Our target is a cytidyltransferase-like domain-containing protein from Bacteria, and the binder is a 67-residue minibinder.

Target sequence: MQKRYHVGYIAGVFDLFHKGHLNLLRRAKEQCEYLLVGIVSDEQAIKNKKRSPYVCEQDRKEIVEACRYVDKAFILPYAASGTRDVYKKYHFDVQFSGSDYEHDSYWLEEQAWLRERGADLVFFPYTQSVSSTKLKEKMDDNGKPVLN

Starting binder, our first baseline: GEEEEEEEEIETLERELSGGEKRYAVLRLKMKILWKRIFRAKTEEEQEALEKELQKVRREYRKVLEQ

The predicted pose of the binder on its target:
């Protein structure tokens, strides 16, 4: 049976890899035949959150790439880490994002850009028992939702 | 070569399937083939043409998904 999409893409920090990350990657792979994962660089993570990840970018990439659901992982270049940069390089069919961002104007603008090119951005369905979502909300001391 | 095998695979699907199943399967196969060819393109002109065709096929596929 063919999955809904051919090439899927998801980006994240994937620091201190845990079951929540594993479930996210599994859900993404259920929707696509080939799953690309972009690893946020140490430099970009520091800029975004003003502190280093606990695990360096190379180790985070290696851990994620060892996950059975991941077909390729790569470190997002600091200067070319955006959705459009990744699309131009890998031509993915779909980018997966958490449902917490489905009303975010930035991500809606990226979704439109992808749709103009025949691709898509989809927000994962909300699930009540996902503990990683609750942890992400608590870890944002400024009250802003963050993809992890 | 590989392009001949890809064209034969499309012809096989078109012969063995009918209706909506045929359209879905053919569009999926075309998207995979075009995706692979983009990374093998030897000129920017060839790559741009393949990208435009992939975009067209993907739009058709999304319409099928929305039915």

Every structure and every outcome here is computed, not measured, so real experiments could show different effects on binding.

## Tyr24→Gln

The Tyr24→Gln substitution is predicted to reduce affinity for the target, and by a large margin. Tyr24 sits on the binder's helix 2, where it only grazes the target's Gln2 and Lys3. With Gln24, the model no longer settles on a reliable interface. The lost contact is small, so it doesn't explain the size of the drop; losing an aromatic ring may matter in some way the contacts don't show. Tyr24 stays.

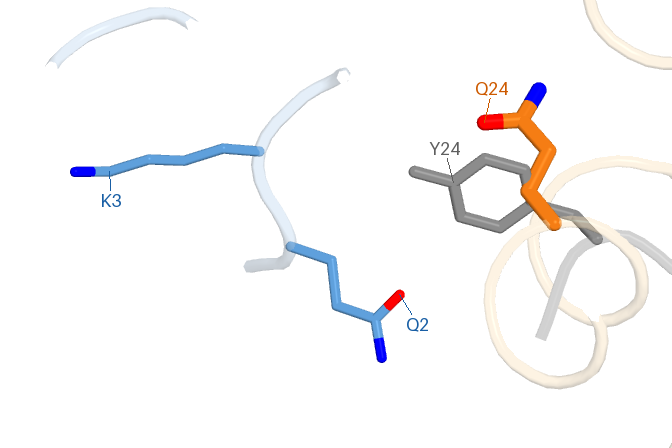
Close-up of Tyr24→Gln laid onto the earlier design's pose, old side chain gray, new one orange, and the target's Gln2 and Lys3 in blue. The close-ups each come from a single predicted structure, whose polar contacts are dashed; some don't hold up in repeat predictions, and the text doesn't count them.

## Arg59→His + Arg62→Asn

Next, Arg59→His + Arg62→Asn: the binder is likely looser than the baseline, the model says. Both residues are on helix 3. His59 keeps the hydrogen bond that Arg59 makes to the backbone of the target's Glu116. Arg62 hydrogen-bonds to the backbone of Arg115 and Ala119 and packs against Arg115; Asn62 has only a hydrogen bond to the backbone of Gly118. The shorter side chain at 62 probably costs contacts, though the two swaps aren't separated. The baseline is unchanged.

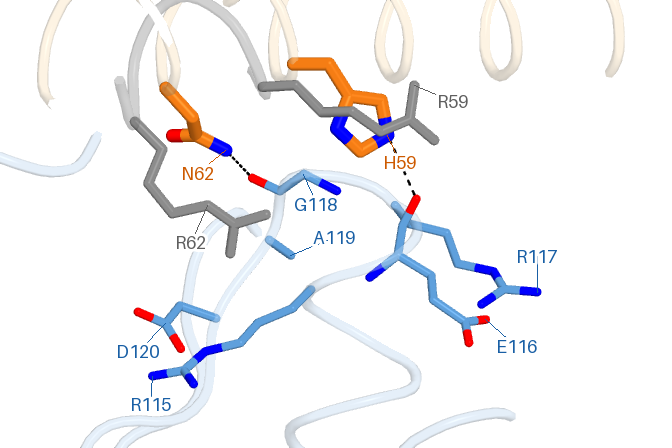
Close-up of Arg59→His + Arg62→Asn, with target residues Arg115 to Asp120 drawn.

## Lys32→Glu + Arg58→Trp

After Lys32→Glu + Arg58→Trp, the binder is predicted to hold on to the target far more loosely than the baseline does. On helix 2, Lys32 pairs with the target's Glu33 and packs on His6. On helix 3, Arg58 forms a salt bridge with Asp93 and hydrogen-bonds to the backbone of His91 and Phe92. The variant gives no dependable interface to read. Both swaps remove a positive charge facing a target acid, which is a likely reason, but we can't divide the blame. Neither swap is kept.

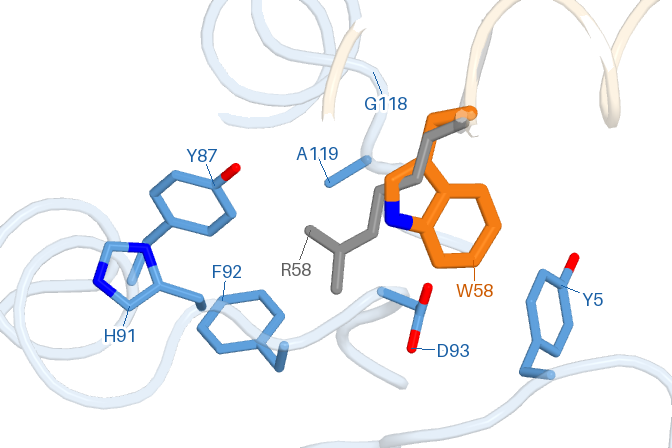
Close-up of Arg58→Trp laid onto the earlier design's pose, with the target's Tyr5, Tyr87, His91, Phe92, Asp93, Gly118 and Ala119 drawn.

## Arg59→Gly

Predicted engagement of the target by the Arg59→Gly variant wanes, and the loss is large. This is one swap on its own. Arg59 hydrogen-bonds to the backbone of the target's Glu116; glycine has no side chain to do that, and the modelled interface becomes unreliable. Losing that reach is a plausible cause, and glycine also tends to loosen a helix. Arg59 stays in the baseline.

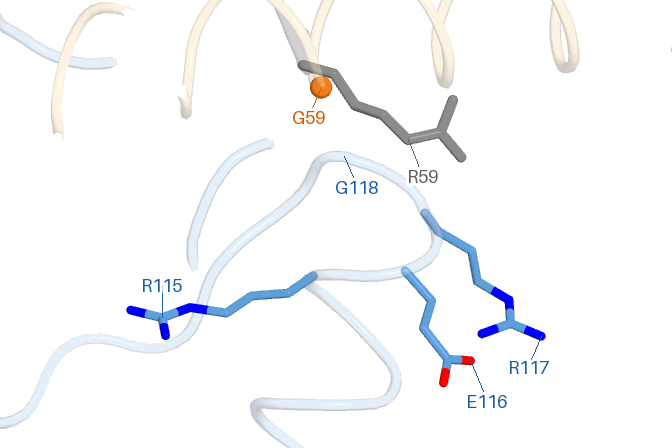
Close-up of Arg59→Gly, with the target's Arg115, Glu116, Arg117 and Gly118 drawn.

## Phe39→Met + Arg59→Lys

The predicted effect of Phe39→Met + Arg59→Lys on binding is positive. On helix 2, Met39 packs on the target's Tyr90, just as Phe39 does. On helix 3, Lys59 keeps the hydrogen bond to the backbone of Glu116 and now also lies against Arg117 and Gly118. That extra packing may help, but the swaps arrive together and neither can claim the gain. Both carry forward, so the baseline now has Met39 and Lys59.

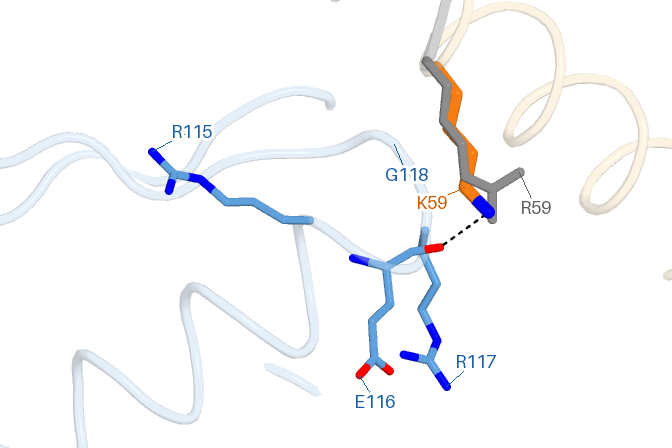
Close-up of Arg59→Lys, with the target's Arg115, Glu116, Arg117 and Gly118 drawn.

## Ile38→Leu

The Ile38→Leu substitution is predicted to enhance affinity for the target. Residue 38 is on helix 2, and both side chains pack on the target's His91. What's odd is that the listed contacts get thinner elsewhere: Glu51 loses a hydrogen bond to His91, and Arg58 loses one to Tyr87 along with its salt bridge to Asp93. So the contacts don't explain this gain. Perhaps leucine, equally greasy but differently branched, simply fits better. Leu38 joins the baseline.

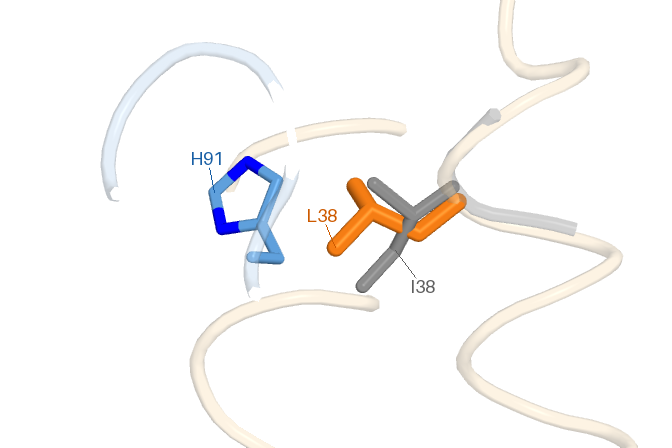
Close-up of Ile38→Leu, with the target's His91 drawn.

## Arg28→Phe + Leu65→Arg

Now Arg28→Phe + Leu65→Arg: the binder is likely tighter than the baseline, again by prediction. On helix 2, Arg28 has a salt bridge with the target's Glu33 and a hydrogen bond to the backbone of Lys3. Phe28 gives those up and packs across Gln2, Tyr5, His6 and Glu33. On helix 3, Arg65 still packs on Arg4, despite the like charge, and adds Tyr5. Arg58 recovers its salt bridge with Asp93. Wider packing may outweigh the lost polar contacts, but the pair shares the credit. Both swaps enter the baseline.

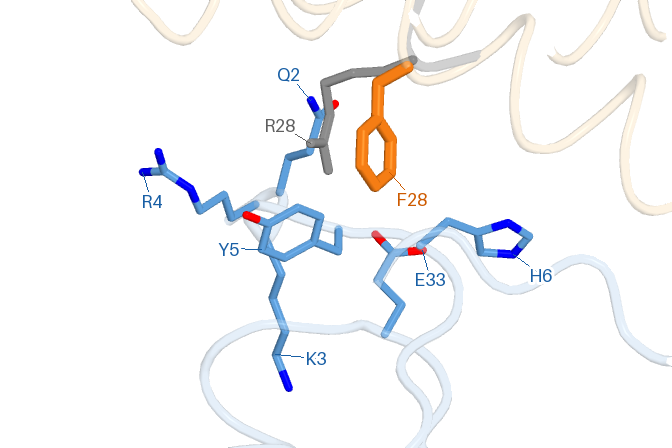
Close-up of Arg28→Phe, with the target's Gln2, Lys3, Arg4, Tyr5, His6 and Glu33 drawn.

## Glu51→Ala + Gln55→Glu

After Glu51→Ala + Gln55→Glu, the binder is predicted to hold on to the target about as tightly as the baseline does. Both positions are on helix 3. Ala51 is too short to do more than brush the target's His91, which Glu51 packs against. Glu55 keeps the packing on Arg117 and gains a hydrogen bond to Tyr87. Meanwhile Arg58 loses its salt bridge with Asp93. These small gains and losses may roughly cancel. The baseline stands.

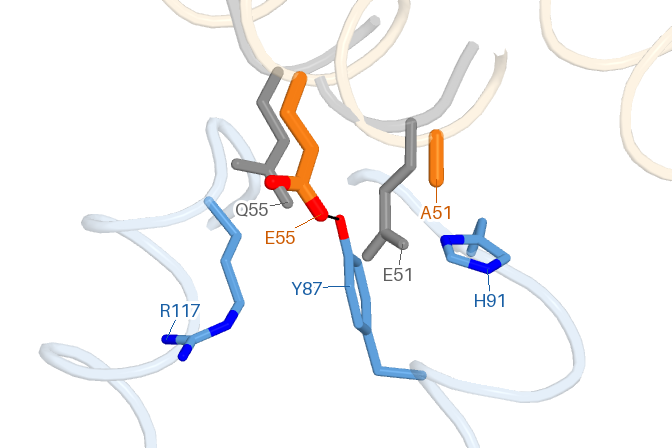
Close-up of Gln55→Glu + Glu51→Ala, with the target's Tyr87, His91 and Arg117 drawn.

## Gln55→Asp

Predicted engagement of the target by the Gln55→Asp variant wanes. Asp55 still packs on the target's Arg117 and even adds a hydrogen bond to the backbone of Gly118, while Glu51 and Arg58 pick up hydrogen bonds to His91 and Tyr87. On paper the contact list grows, so it doesn't account for the loss. One possibility is that aspartate, a poor helix former, strains helix 3. Gln55 stays.

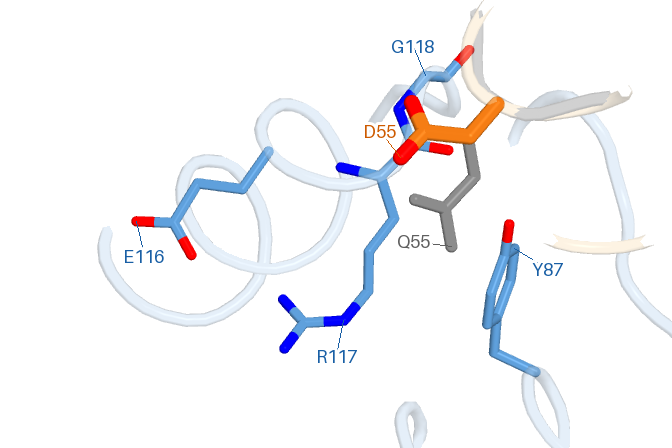
Close-up of Gln55→Asp, with the target's Tyr87, Glu116, Arg117 and Gly118 drawn.

## Arg62→Glu

The predicted effect of Arg62→Glu on binding is negative. This helix 3 swap reverses the charge. Glu62 forms a salt bridge with the target's Arg4, but the hydrogen bonds to the backbone of Arg115 and Ala119 disappear, as does the packing on Arg115. The new charge pair probably doesn't repay what the long arginine was doing, even though that arginine sits near a like charge. Arg62 remains.

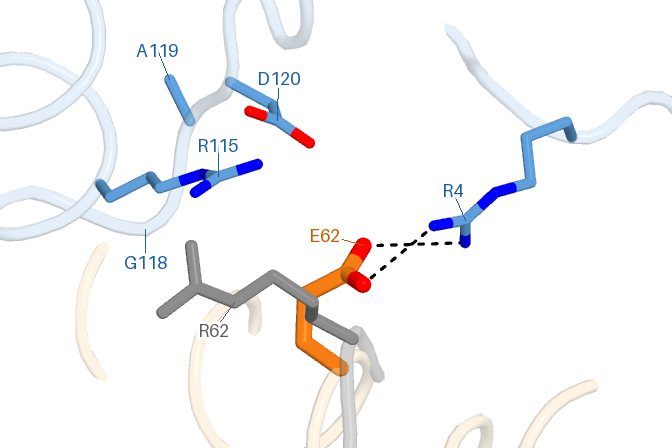
Close-up of Arg62→Glu, with the target's Arg4, Arg115, Gly118, Ala119 and Asp120 drawn.

## Glu11→Arg + Gln55→Glu

The Glu11→Arg + Gln55→Glu substitution is predicted to be neutral with respect to affinity for the target. Residue 11 is on helix 1 and has no steady contact with the target, whether it is glutamate or arginine. Glu55 again packs on the target's Arg117 and hydrogen-bonds to Tyr87. The charge flip at 11 probably happens too far from the interface to matter much. The baseline doesn't move.

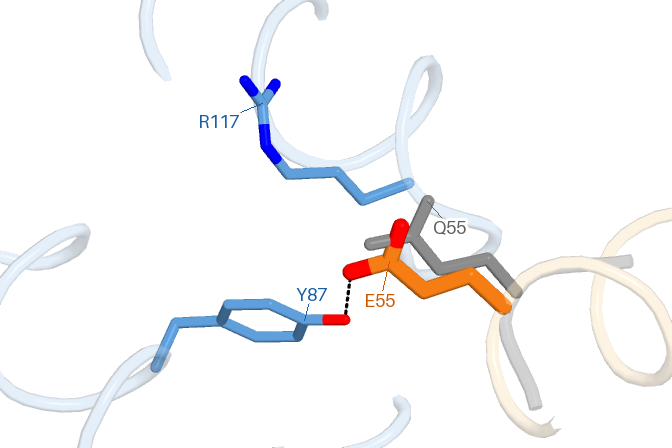
Close-up of Gln55→Glu, with the target's Tyr87 and Arg117 drawn.

## Glu16→Arg + Gln55→Glu

For Glu16→Arg + Gln55→Glu, the binder is likely on par with the baseline, as modelled. Residue 16, also on helix 1, makes no steady target contact before or after. Glu55 behaves as it did a moment ago, with the same packing on Arg117 and hydrogen bond to Tyr87. Distance from the target is again the likely reason that position 16 shows no clear effect. Neither swap is adopted.

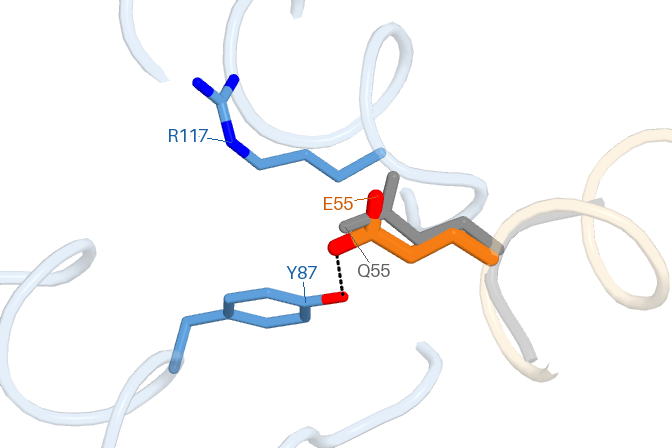
Close-up of Gln55→Glu in the variant with Glu16→Arg, with the target's Tyr87 and Arg117 drawn.

## Lys32→Asn + Lys59→Arg

After Lys32→Asn + Lys59→Arg, the binder is predicted to hold on to the target far more loosely than the baseline does. Asn32 still packs on the target's His6 and hydrogen-bonds to it, but the salt bridge with Glu33 is gone. Arg59 keeps the hydrogen bond to the backbone of Glu116 and loses the packing on Arg117 and Gly118. Losing the positive charge at 32 likely hurts, though the swaps are tested only as a pair. Both lysines stay.

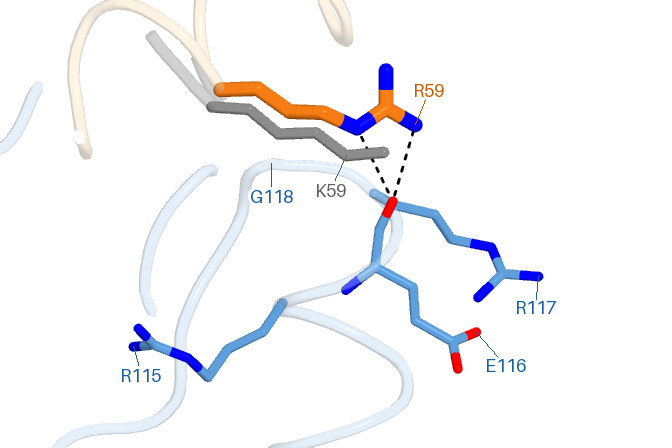
Close-up of Lys59→Arg, with the target's Arg115, Glu116, Arg117 and Gly118 drawn.

## Gln55→Glu

Predicted engagement of the target by the Gln55→Glu variant persists essentially unchanged. Here the swap stands alone. Glu55 packs on the target's Arg117 and gains the hydrogen bond to Tyr87, while Trp35 on helix 2 loses one to the backbone of His91. Glutamate is about the size of glutamine, which may be why the site tolerates it. The baseline keeps Gln55.

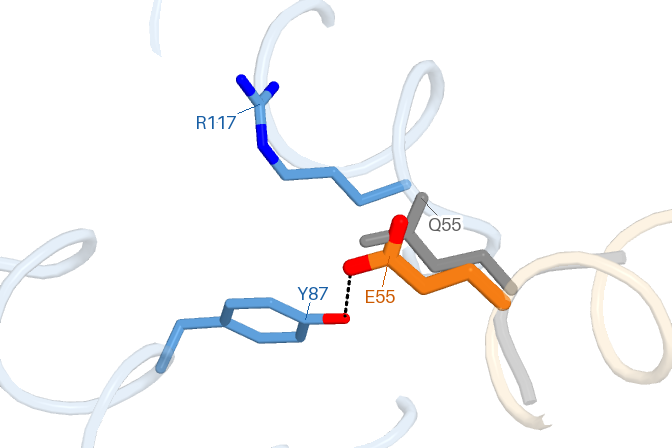
Close-up of Gln55→Glu as a single swap, with the target's Tyr87 and Arg117 drawn.

## Gln55→Trp

The predicted effect of Gln55→Trp on binding is negative, and strongly so. Trp55 packs on the target's Arg117 and hydrogen-bonds to the backbone of Glu116. But Lys59, one turn along helix 3, loses its own hydrogen bond to that backbone and its packing on Arg117. The bulky ring probably displaces a useful neighbor. Gln55 stays.

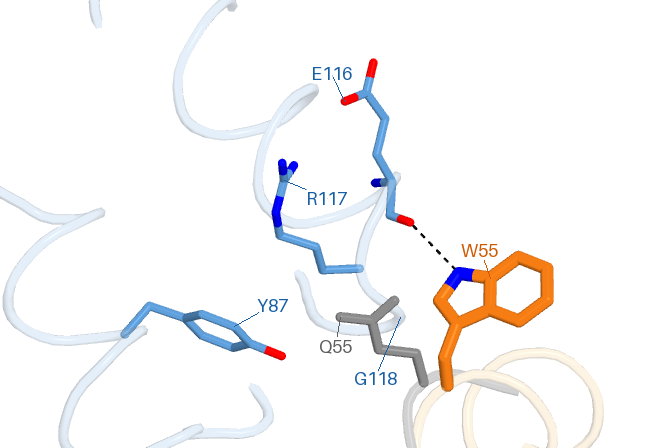
Close-up of Gln55→Trp, with the target's Tyr87, Glu116, Arg117 and Gly118 drawn.

## Arg58→Glu + Arg65→Glu

The Arg58→Glu + Arg65→Glu substitution is predicted to reduce affinity for the target by a large margin. Arg58 is the residue paired with the target's Asp93; Arg65 packs on Arg4 and Tyr5. The variant yields no trustworthy interface. Glu58 would place a negative charge where Arg58 meets an acid, a likely source of trouble, but the pair doesn't isolate it. Both arginines remain.

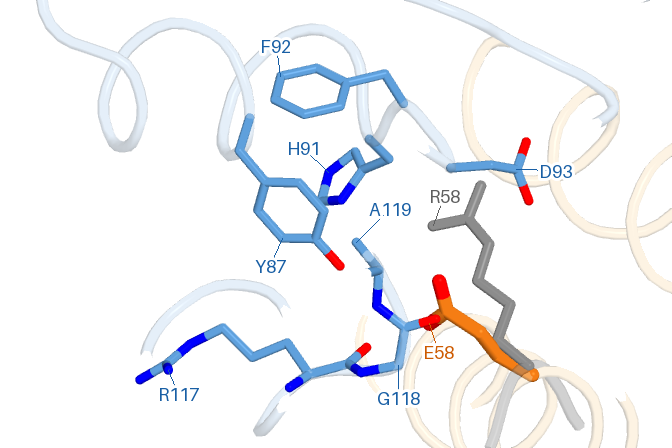
Close-up of Arg58→Glu laid onto the earlier design's pose, with the target's Tyr87, His91, Phe92, Asp93, Arg117, Gly118 and Ala119 drawn.

## Leu38→Ser + Lys59→Arg

With Leu38→Ser + Lys59→Arg, the binder is likely looser than the baseline, the prediction says. Ser38 scarcely reaches the target's His91, which Leu38 packs against. Arg59 keeps its hydrogen bond to the backbone of Glu116 but not the packing on Arg117 and Gly118. A small polar side chain probably wastes a greasy contact at 38, though Arg59 may contribute too. The baseline holds.

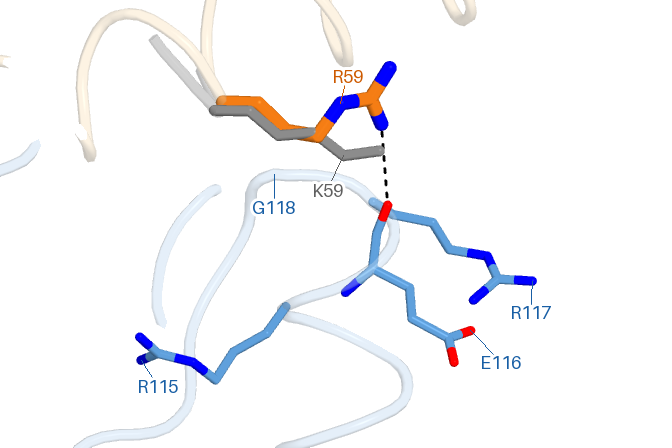
Close-up of Lys59→Arg in the variant with Leu38→Ser, with the target's Arg115, Glu116, Arg117 and Gly118 drawn.

## Lys32→Tyr + Tyr61→Asp

After Lys32→Tyr + Tyr61→Asp, the binder is predicted to hold on to the target far more loosely than the baseline does. Tyr32 packs on the target's His6 but can't form the salt bridge with Glu33. On helix 3, Tyr61 hydrogen-bonds to the backbone of Arg4; Asp61 trades that for a salt bridge with Arg4. The missing positive charge at 32 is a likely factor, but the shares are unknown. Neither swap is kept.

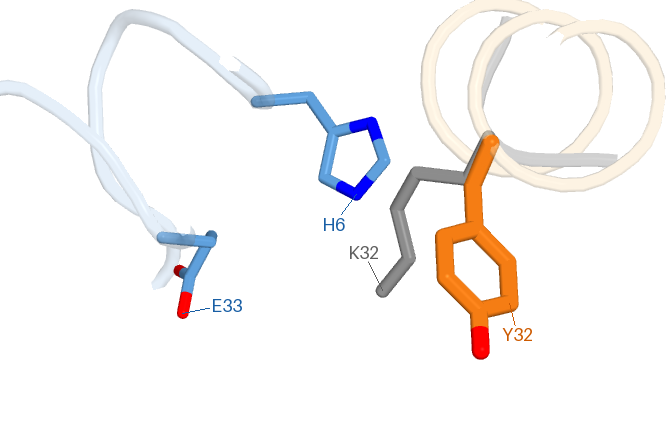
Close-up of Lys32→Tyr, with the target's His6 and Glu33 drawn.

## Met39→Leu + Arg65→Glu

Predicted engagement of the target by the Met39→Leu + Arg65→Glu variant wanes. Leu39 keeps its packing on the target's Tyr90 but loses His91. Glu65 gains a salt bridge with Arg4 and loses Tyr5. The lost packing may outweigh the better charge match, though the pair leaves this open. Met39 and Arg65 stay.

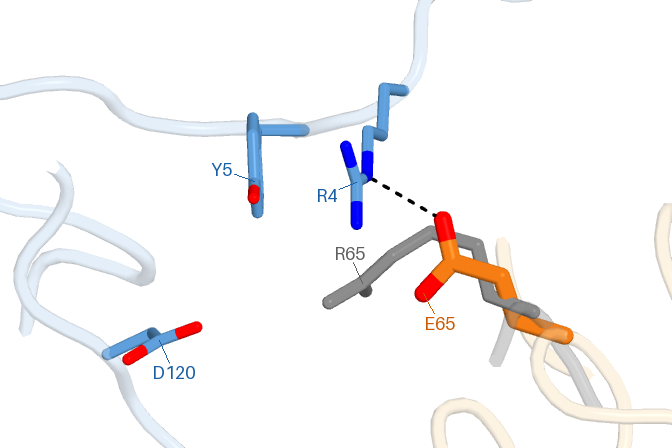
Close-up of Arg65→Glu, with the target's Arg4, Tyr5 and Asp120 drawn.

## The final design

The overall best is therefore the baseline set by Arg28→Phe + Leu65→Arg, which also carries Leu38, Met39 and Lys59. It is predicted to bind far better than the starting design.

Final binder sequence: GEEEEEEEEIETLERELSGGEKRYAVLFLKMKILWKRLMRAKTEEEQEALEKELQKVRKEYRKVREQ

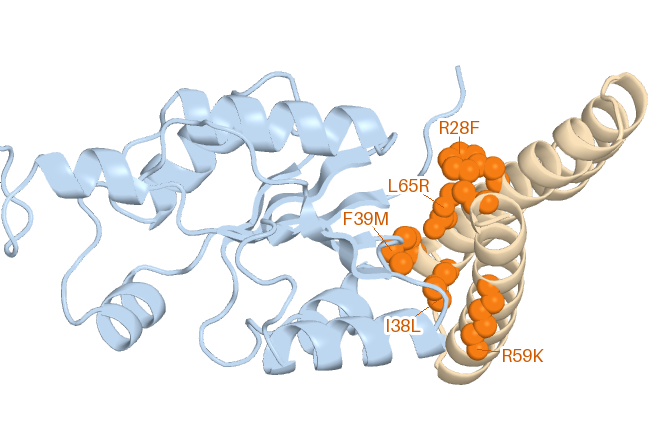
The whole final complex, target pale blue and binder pale orange, with the side chains that differ from the start as orange spheres.

## What this target wants from a binder

The predictions favor two neighboring helices with different jobs. Helix 2 brings mostly packing. Leu38 is preferred to isoleucine against the target's His91, and Met39 and Phe28 appear in winning pairs, so their individual shares are unproven. Tyr24 should stay aromatic as far as we can tell, since glutamine alone costs a lot. Trp35 packs on His6, Val7 and His91 throughout, but is never tested. Lys32 should keep its positive charge near Glu33: every variant without it falls far behind, always with a second swap.

Helix 3 brings long, mostly positive side chains that reach the target's backbone. Arg58 suits Asp93, and both variants that replace it do badly, each in a pair. Position 59 wants a long side chain, with lysine in the best design and glycine clearly unfavorable. Arg62 is preferred to glutamate. Position 55 accepts glutamine or glutamate, but not aspartate or tryptophan.

So avoid shortening these reaching side chains, crowding position 55, or trading established contacts for one new salt bridge. And don't expect much from recharging helix 1 at positions 11 and 16, which sit away from the target.